Our target is a DsrE/DsrF/TusD sulfur relay family protein from an uncultured Campylobacter species.

Target sequence: MKILLILANQPYNGSDNTYNALRLAENLHKKGEEVRIFLMNDAVDLARDSTEKPGDYDIDLLAKLKELYGGGVALKVCGSCQSRCGLHAGEPYFSDEIKGSMDILATWVCECDRTFTF

Starting minibinder: SKEEEKKLQKASQELLKLMLEYAIKYFPKDKEELKKLKEKFEEKVKKEKEISLKDLLKFFKALEKIDEKNGEGNMNYNIRERIEELEKALN

Predicted complex (target, then binder):
Amino acid sequence: MKILLILANQPYNGSDNTYNALRLAENLHKKGEEVRIFLMNDAVDLARDSTEKPGDYDIDLLAKLKELYGGGVALKVCGSCQSRCGLHAGEPYFSDEIKGSMDILATWVCECDRTFTF
Amino acid sequence: SKEEEKKLQKASQELLKLMLEYAIKYFPKDKEELKKLKEKFEEKVKKEKEISLKDLLKFFKALEKIDEKNGEGNMNYNIRERIEELEKALN
Repeated sequence: MKILLILANQPYNGSDNTYNALRLAENLHKKGEEVRIFLMNDAVDLARDSTEKPGDYDIDLLAKLKELYGGGVALKVCGSCQSRCGLHAGEPYFSDEIKGSMDILATWVCECDRTFTF
Repeated sequence: SKEEEKKLQKASQELLKLMLEYAIKYFPKDKEELKKLKEKFEEKVKKEKEISLKDLLKFFKALEKIDEKNGEGNMNYNIRERIEELEKALN
């Protein structure tokens, strides 16, 4: 199956929401599913090297995202959100290639068999 | 264009780094072969900083062979797509 995960919330917002989304992506990928992750709104901070893991959180979420990307999980991050969204608005994403658009998101929504939002 | 080639070079080099890290962690049967490939990549990055598109293509093709040999080609989608992009840029 083609499975889309849309992440919209700040990665270190006091909950495990982002961690559980990445954990689901990892488990689906290991089961052989085609996983796609789209980051928008304040979740775009997850793709920035400038976003620091809080000292009291035990998981580096950017490192986890990069691991999934290297393993073949498709990743796009809202390009217009780069300057407008997150605590680190204006900071670059870790790759220029992962910049996406609402058109790409709409295409992925139409192509995927399941869509989940976090 | 030269700008597009520079962007492709940077993205491909970063992706290759991440793919090698993933493969070493999750493909234990090929760990020694993958470590040798990663060492070659790292030495080239240290020496040149920005690896040529031609050499990046060679690294991606080497990784593709290892991934296909296992029959568990979880990385195959990203590798094949990158090889096609690099071949287009070099032709």

Every structure and binding outcome here is computed, with the verdicts drawn from predicted interfaces rather than from measurements.

## Step 1: Position 73

The predicted affinity class for Gly73Ile is essentially unaltered. Neither side chain at this spot in binder helix 4 steadily touches the target. The pose does shift: binder Lys25 gains a salt bridge to target Glu26 but nears target Lys30 and Lys64, while binder Tyr26 lets go of target Glu67. These changes may cancel out. The starting design remains the template, our best design so far.

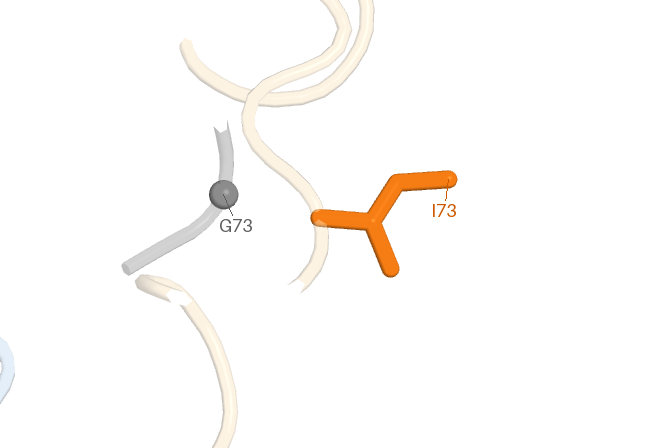
Gly73Ile, with the old binder laid onto the new pose and no target residue near enough to draw; close-ups show old side chains in gray, new ones in orange and target residues in blue. Each close-up shows one of several predicted models, with close polar atoms joined by dashes; the text counts only contacts that most of the models share.

## Step 2: Positions 49 and 72

The Lys49Gly/Glu72Phe variant's predicted affinity increases. Both swaps lie in binder loops, without lasting target contact before or after. Elsewhere, binder Asn74 settles against target His29, and binder Lys25 approaches the like-charged target Lys64. The benefit may be indirect, and we cannot assign it to either swap. Both enter the template.

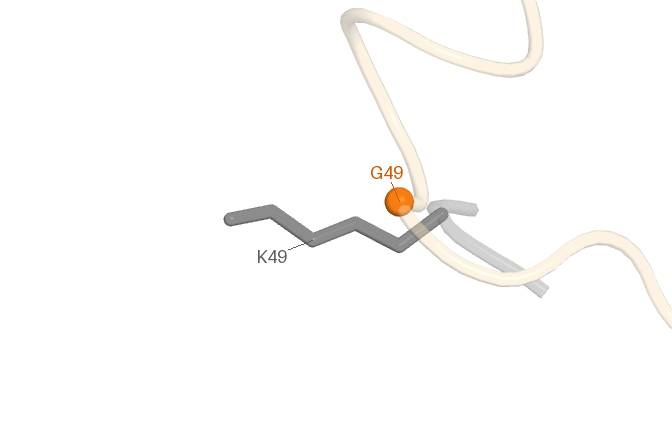
Lys49Gly, with no target residue close enough to draw.

## Step 3: Positions 18, 19, 72 and 74

With Leu18Lys/Met19Tyr/Phe72Gly/Asn74Ala applied, predicted binding is sharply reduced, and no reliable pose emerges. In the template's helix 1, Leu18 rests on target Lys66 and Tyr69, and Met19 on target Gly70. Binder Asn74 hydrogen-bonds to the backbone of target Glu33, which alanine's side chain cannot do. Putting a lysine beside Lys66 could also hurt, but the causes are entangled. The template stays.

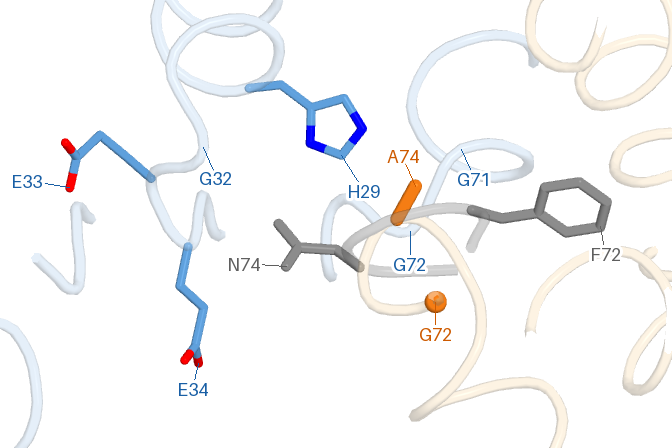
Asn74Ala and Phe72Gly, overlaid on the earlier pose near target His29, Glu33 and Glu34.

## Step 4: Positions 7, 19, 75 and 82

The computed affinity class for Lys7Arg/Met19Leu/Met75Asn/Arg82Gln is severely compromised, with the binder's placement uncertain. Binder Lys7 only grazes target Asp96, but the methionines cover target Gly70 and Gly71, and Arg82, in helix 4, forms a salt bridge with target Glu97. Glycines leave backbone exposed, which flexible methionines can lie against. Disturbing that fit or neutralizing Arg82 could explain the loss. We keep the template.

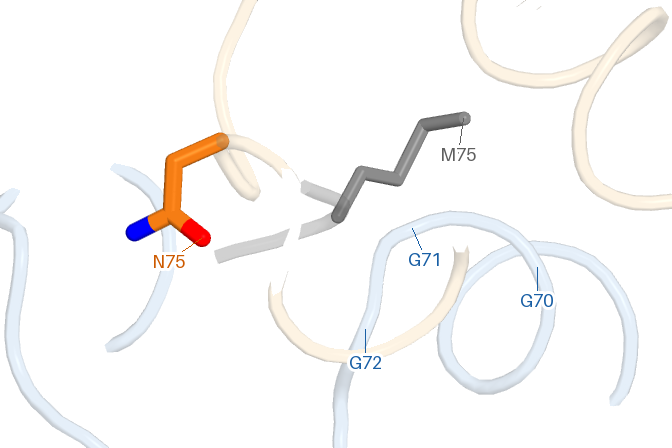
Met75Asn, overlaid on the earlier pose beside target Gly70, Gly71 and Gly72.

## Step 5: Positions 26 and 78

The Tyr26Val/Asn78Asp variant's modelled affinity decreases steeply, and it finds no convincing pose. The template's Tyr26, in helix 1, hydrogen-bonds to target Glu26 and Glu67 and leans on target Lys30. Valine has neither that reach nor a hydroxyl. Binder Asn78 merely brushes target Gly72, though adding a charge there may matter too. Neither swap is kept.

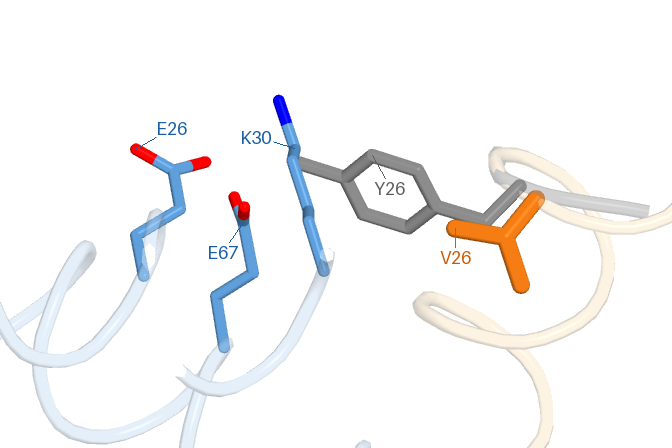
Tyr26Val, overlaid on the earlier pose with target Glu26, Lys30 and Glu67.

## Step 6: Positions 11 and 25

With Ala11Lys/Lys25Gln applied, binding is expected to be greatly reduced, and the complex is poorly defined. Both positions are in helix 1, where Ala11 sits against target Glu97 and Lys25 pairs with target Glu67. Lysine at 11 might complement Glu97 but needs far more room, while glutamine at 25 gives up the salt bridge. We discard both.

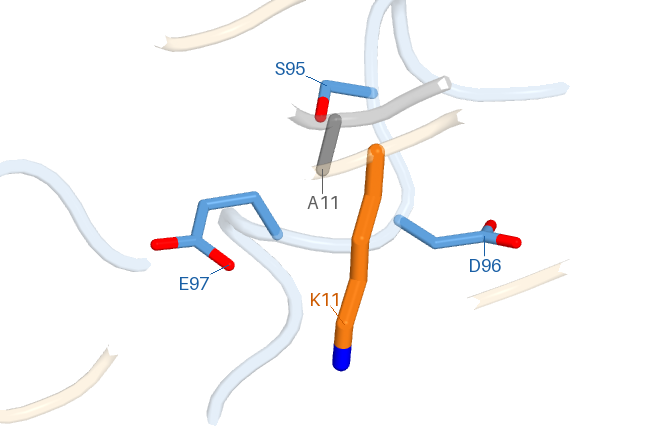
Ala11Lys beside target Ser95, Asp96 and Glu97.

## Step 7: Position 11

The predicted affinity class for Ala11Leu is badly compromised. This swap alone is enough to leave the binder without a dependable pose. Alanine's methyl group fits against target Glu97, so I infer that a larger, oily side chain is hard to accommodate beside that polar residue. Alanine stays.

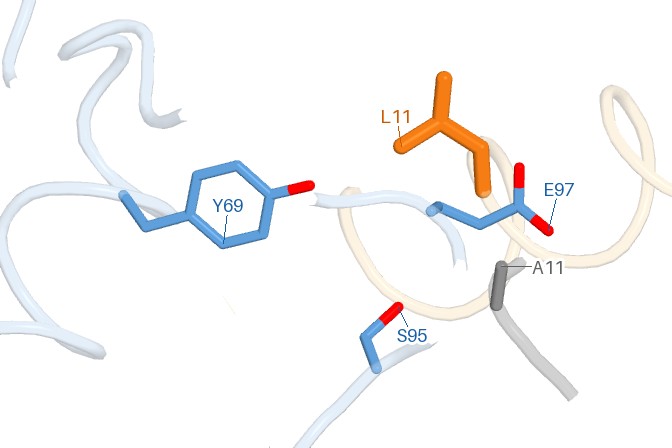
Ala11Leu with target Tyr69, Ser95 and Glu97.

## Step 8: Positions 18 and 25

The Leu18Tyr/Lys25Arg variant's computed affinity decreases greatly, and its docking is unresolved. Arginine preserves the charge that binder Lys25 offers target Glu67, although its shape differs. Tyrosine puts a rigid ring where binder Leu18 nestles against target Lys66 and Tyr69. Crowding is plausible, but neither swap is tested alone. The template stands.

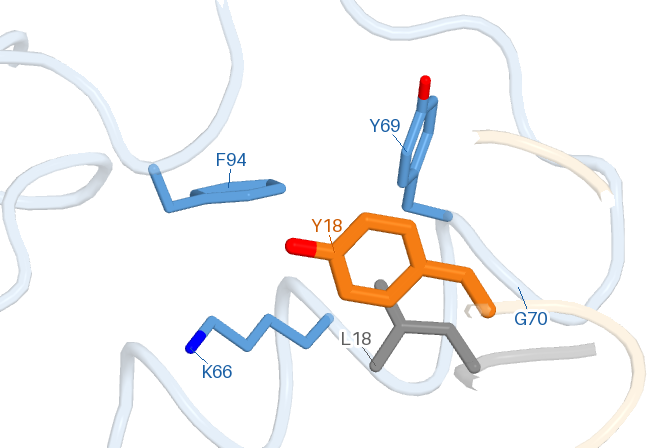
Leu18Tyr among target Lys66, Tyr69, Gly70 and Phe94.

## Step 9: Position 26

With Tyr26Ile applied, predicted binding is heavily reduced, and no trustworthy pose remains. Here we see position 26 in isolation. Isoleucine is hydrophobic, but it cannot hydrogen-bond to target Glu26 and Glu67, or lay a flat ring against target Lys30. This charged patch seems to need tyrosine's combination of ring and hydroxyl, which we retain.

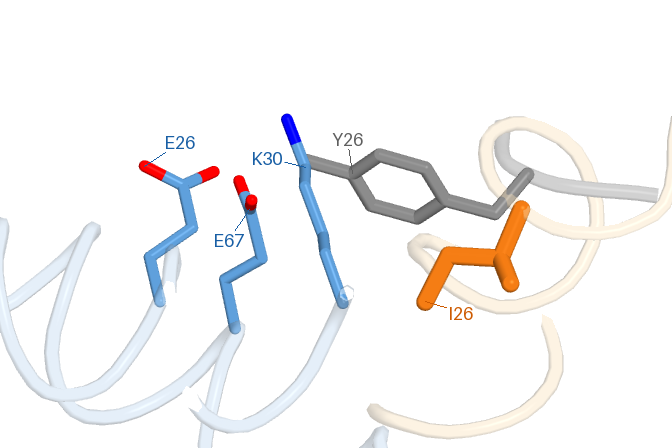
Tyr26Ile, overlaid on the earlier pose with target Glu26, Lys30 and Glu67.

## Step 10: Position 77

The predicted affinity class for Tyr77Lys is improved. Neither residue at this helix 4 position holds a steady contact with the target, so the contacts do not explain the gain. Longer-range attraction to acidic target residues is one possibility. Lys77 joins the template.

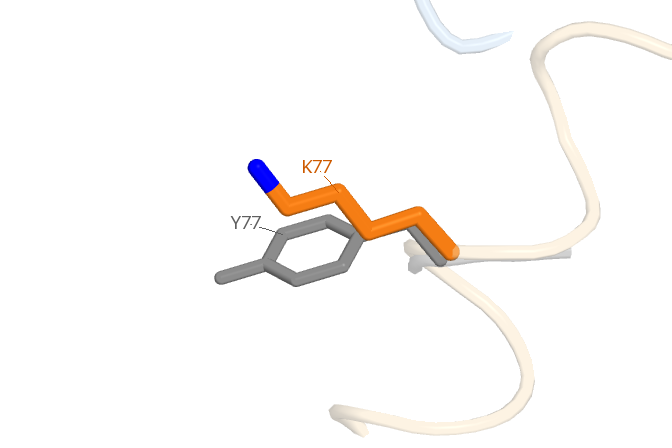
Tyr77Lys, with no target residue within drawing range.

## Step 11: Positions 14, 22, 26 and 74

The Glu14Asn/Tyr22Leu/Tyr26Arg/Asn74Pro variant's expected affinity decreases drastically, with no settled pose. Binder Glu14 is marginal to the interface, but Tyr22 spreads across target Glu67, Gly70 and Gly71, and both it and binder Asn74 hydrogen-bond to target His29. The swaps remove those side chains along with Tyr26, and proline may distort helix 4. With so many possible causes, we blame no single swap and keep the template.

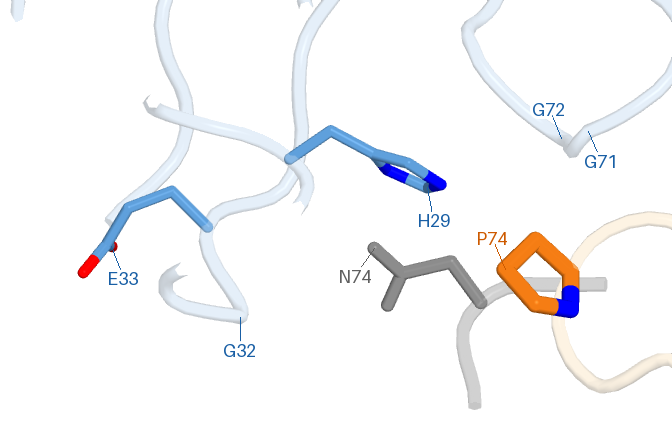
Asn74Pro near target His29, Gly32 and Glu33.

## Step 12: Position 86

With Leu86Ile applied, binding is presumably maintained, as the prediction hardly moves. This exchanges similar hydrophobic side chains in helix 4, and neither engages the target consistently, which probably explains the tolerance. With nothing gained, the template keeps leucine.

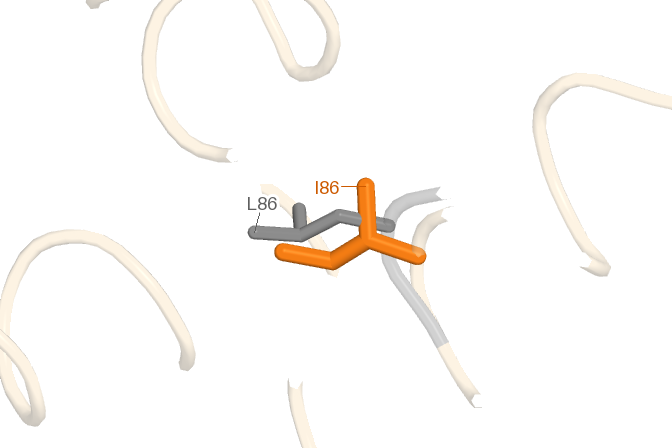
Leu86Ile, with no target residue near enough to show.

## Step 13: Position 82

The modelled affinity class for Arg82Asp is severely compromised, and the binder can no longer be placed with confidence. Arginine reaches from helix 4 to form a salt bridge with target Glu97. Aspartate is shorter and carries the same charge as that partner. This lone swap suggests the pairing is an important anchor, and Arg82 stays.

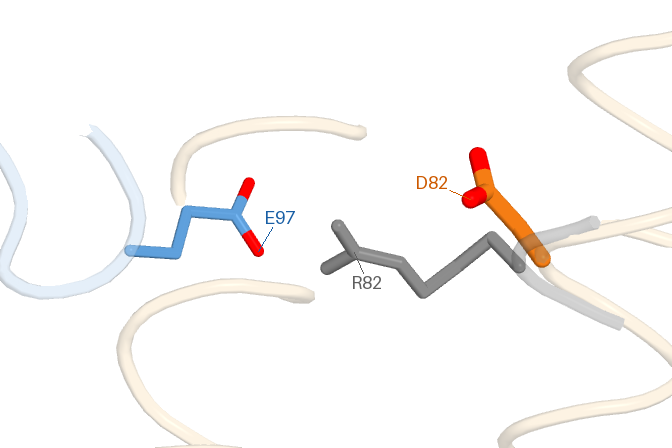
Arg82Asp, overlaid on the earlier pose opposite target Glu97.

## Step 14: Position 11

The Ala11Glu variant's predicted affinity decreases. The glutamate presses against target Asp96 and Glu97 and hydrogen-bonds to the Glu97 backbone, but it also brings negative charge to two acidic neighbors. Repulsion probably outweighs the new contacts. The loss is milder than with leucine, perhaps because a polar side chain adapts better here. We keep alanine.

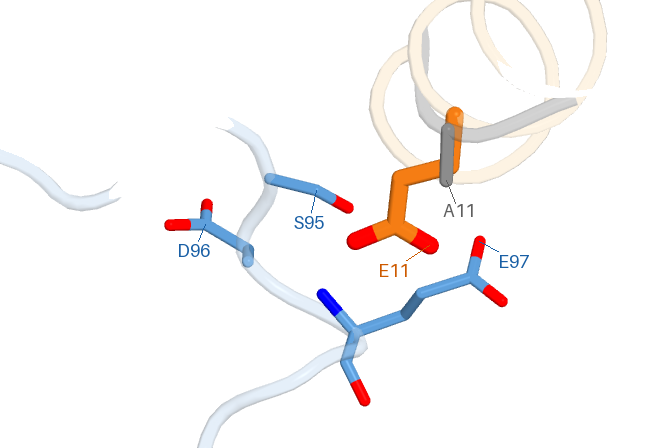
Ala11Glu next to target Ser95, Asp96 and Glu97.

## Step 15: Positions 29, 40, 67 and 78

With Lys29Glu/Lys40Glu/Asp67Val/Asn78Val applied, predicted binding is enhanced. The first three swaps, in a binder loop, helix 2 and helix 3, have no stable target contacts. In helix 4, Val78 now rests on target Gly72, which asparagine only skimmed.

Elsewhere, binder Lys77 gains a salt bridge to target Glu34 and binder Met19 regains its contact with target Gly70, although binder Glu85 sits near the like-charged target Glu97. A snugger fit over the glycines may help, but the credit belongs to the group. All four swaps enter the template.

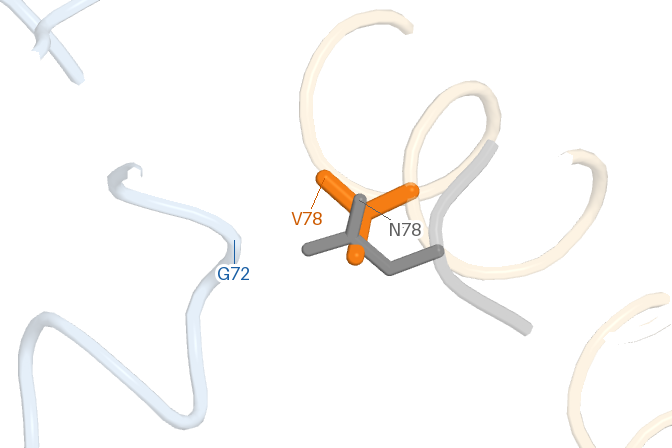
Asn78Val beside target Gly72.

## Step 16: Positions 11, 15, 25 and 82

The computed affinity class for Ala11Leu/Leu15Ile/Lys25Arg/Arg82His is greatly compromised. A pose survives, with the binder's Leu11 on target Glu97, Ile15 on target Tyr69 and Arg25 paired with target Glu67. His82, however, loses the salt bridge to Glu97. Binder Leu18 and Met19 also slip off target Lys66 and Gly70, and binder Tyr26 loses its hydrogen bond to Glu67. A new hydrogen bond from binder Glu14 to target Ser95 apparently cannot compensate. The template stays.

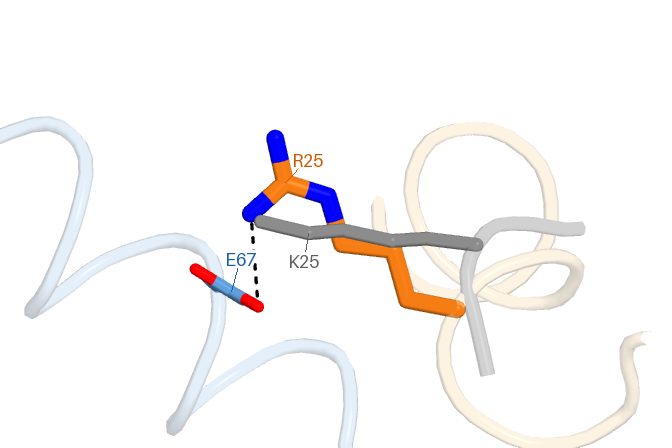
Lys25Arg with target Glu67.

## Step 17: Positions 19 and 26

The Met19Phe/Tyr26Leu variant's predicted affinity decreases sharply, and no credible pose is found. Phenylalanine is stiffer than the methionine lying on target Gly70. Leucine, like isoleucine earlier, cannot supply hydrogen bonds to target Glu26 and Glu67. That loss might suffice, so we learn little about position 19. Neither swap is adopted.

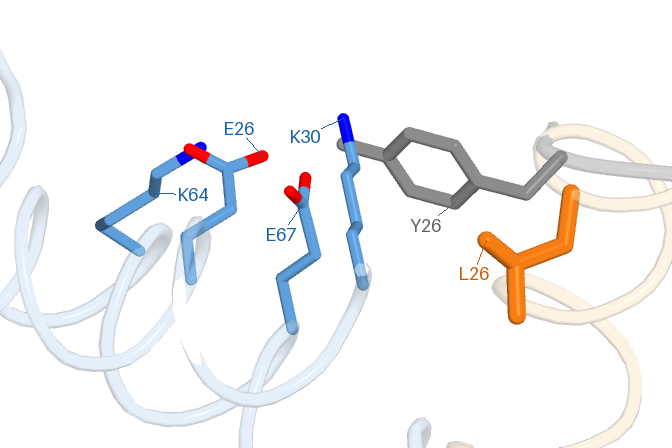
Tyr26Leu, overlaid on the earlier pose with target Glu26, Lys30, Lys64 and Glu67.

## Step 18: Positions 18, 26, 72 and 77

With Leu18Ser/Tyr26Trp/Phe72His/Lys77His applied, modelled binding is strongly reduced. The pose shifts, and binder Ser18 touches target Gly70 instead of Lys66 and Tyr69. Binder Trp26 lies against target Glu26 and Lys30 without tyrosine's hydrogen bonds. His72 loses a glancing contact with target His29, and His77 trades the salt bridge for packing on target Glu34 and Arg36.

New polar contacts appear, including a salt bridge from binder Lys7 to target Asp96, but the binder's Ala11, Met19 and Met75 lose their packing. The new arrangement seems a poor substitute, and we keep the template.

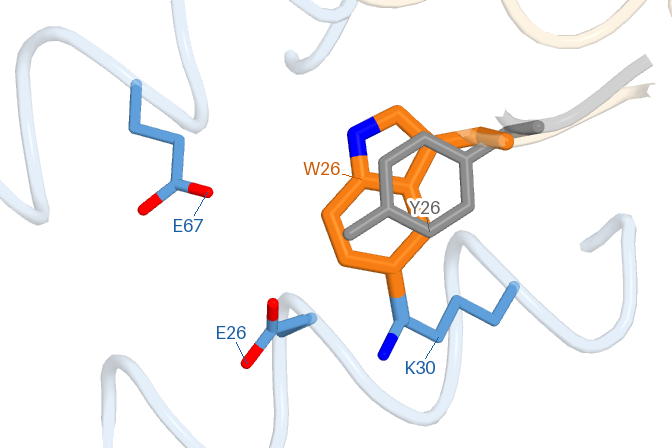
Tyr26Trp with target Glu26, Lys30 and Glu67, the old binder laid onto the new pose.

## Step 19: Positions 18, 19, 74 and 75

The predicted affinity class for Leu18Phe/Met19Tyr/Asn74Gln/Met75Arg is severely compromised, leaving the pose in doubt. Aromatic rings replace the binder side chains that fit against target Lys66, Tyr69 and Gly70. Glutamine lengthens the residue bonded to the backbone of target Glu33, and arginine brings charge onto target Gly71. Together they may overfill a close-fitting surface. None is kept.

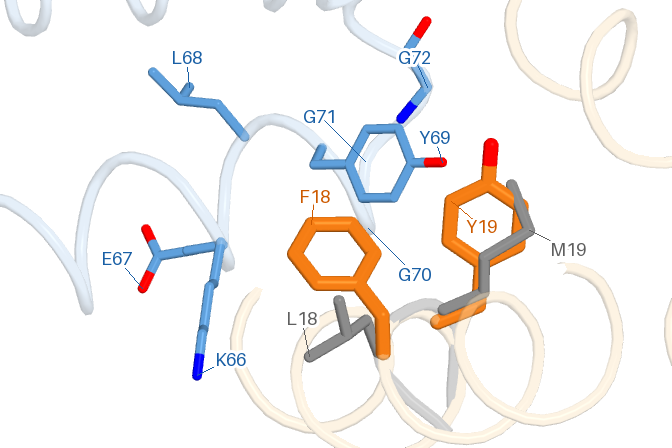
Leu18Phe and Met19Tyr, overlaid on the earlier pose along target Lys66 through Gly72.

## What this target wants

The best design is the template from step 15, carrying Lys29Glu/Lys40Glu/Lys49Gly/Asp67Val/Glu72Phe/Tyr77Lys/Asn78Val. It has a confidently modelled interface and is predicted to bind far better than the start.

Final minibinder: SKEEEKKLQKASQELLKLMLEYAIKYFPEDKEELKKLKEEFEEKVKKEGEISLKDLLKFFKALEKIVEKNGFGNMNKVIRERIEELEKALN

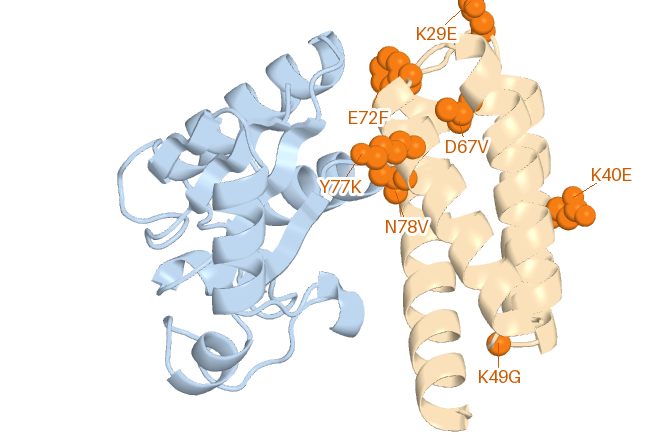
The final complex, with the target in pale blue, the binder in pale orange and side chains that differ from the start as orange spheres.

The predictions favor a binder whose helices 1 and 4 cover the target from Lys66 to Gly72. The binder's Leu15 and Leu18 supply aliphatic packing around target Tyr69, while its Met19, Tyr22, Met75 and Val78 cover the glycines. These positions change only in combinations, so their individual importance is uncertain.

Single swaps give firmer guidance. The predictions favor tyrosine at binder position 26, bonding to target Glu26 and Glu67, and both a small alanine at 11 and a long, positive arginine at 82 facing target Glu97. Lysine at 77 is also favored, and it eventually pairs with target Glu34. Binder Lys25, paired with target Glu67, and Asn74, bonded to the backbone of target Glu33, add further polar contacts.

The predictions argue against enlarging position 11, placing acids at 11 or 82, or stripping position 26 of its ring and hydroxyl. Combinations that put aromatic rings at 18 or 19 also fare poorly. Every predicted gain here leaves the contact residues of helix 1 intact and comes from swaps at the edge of the interface or beyond it.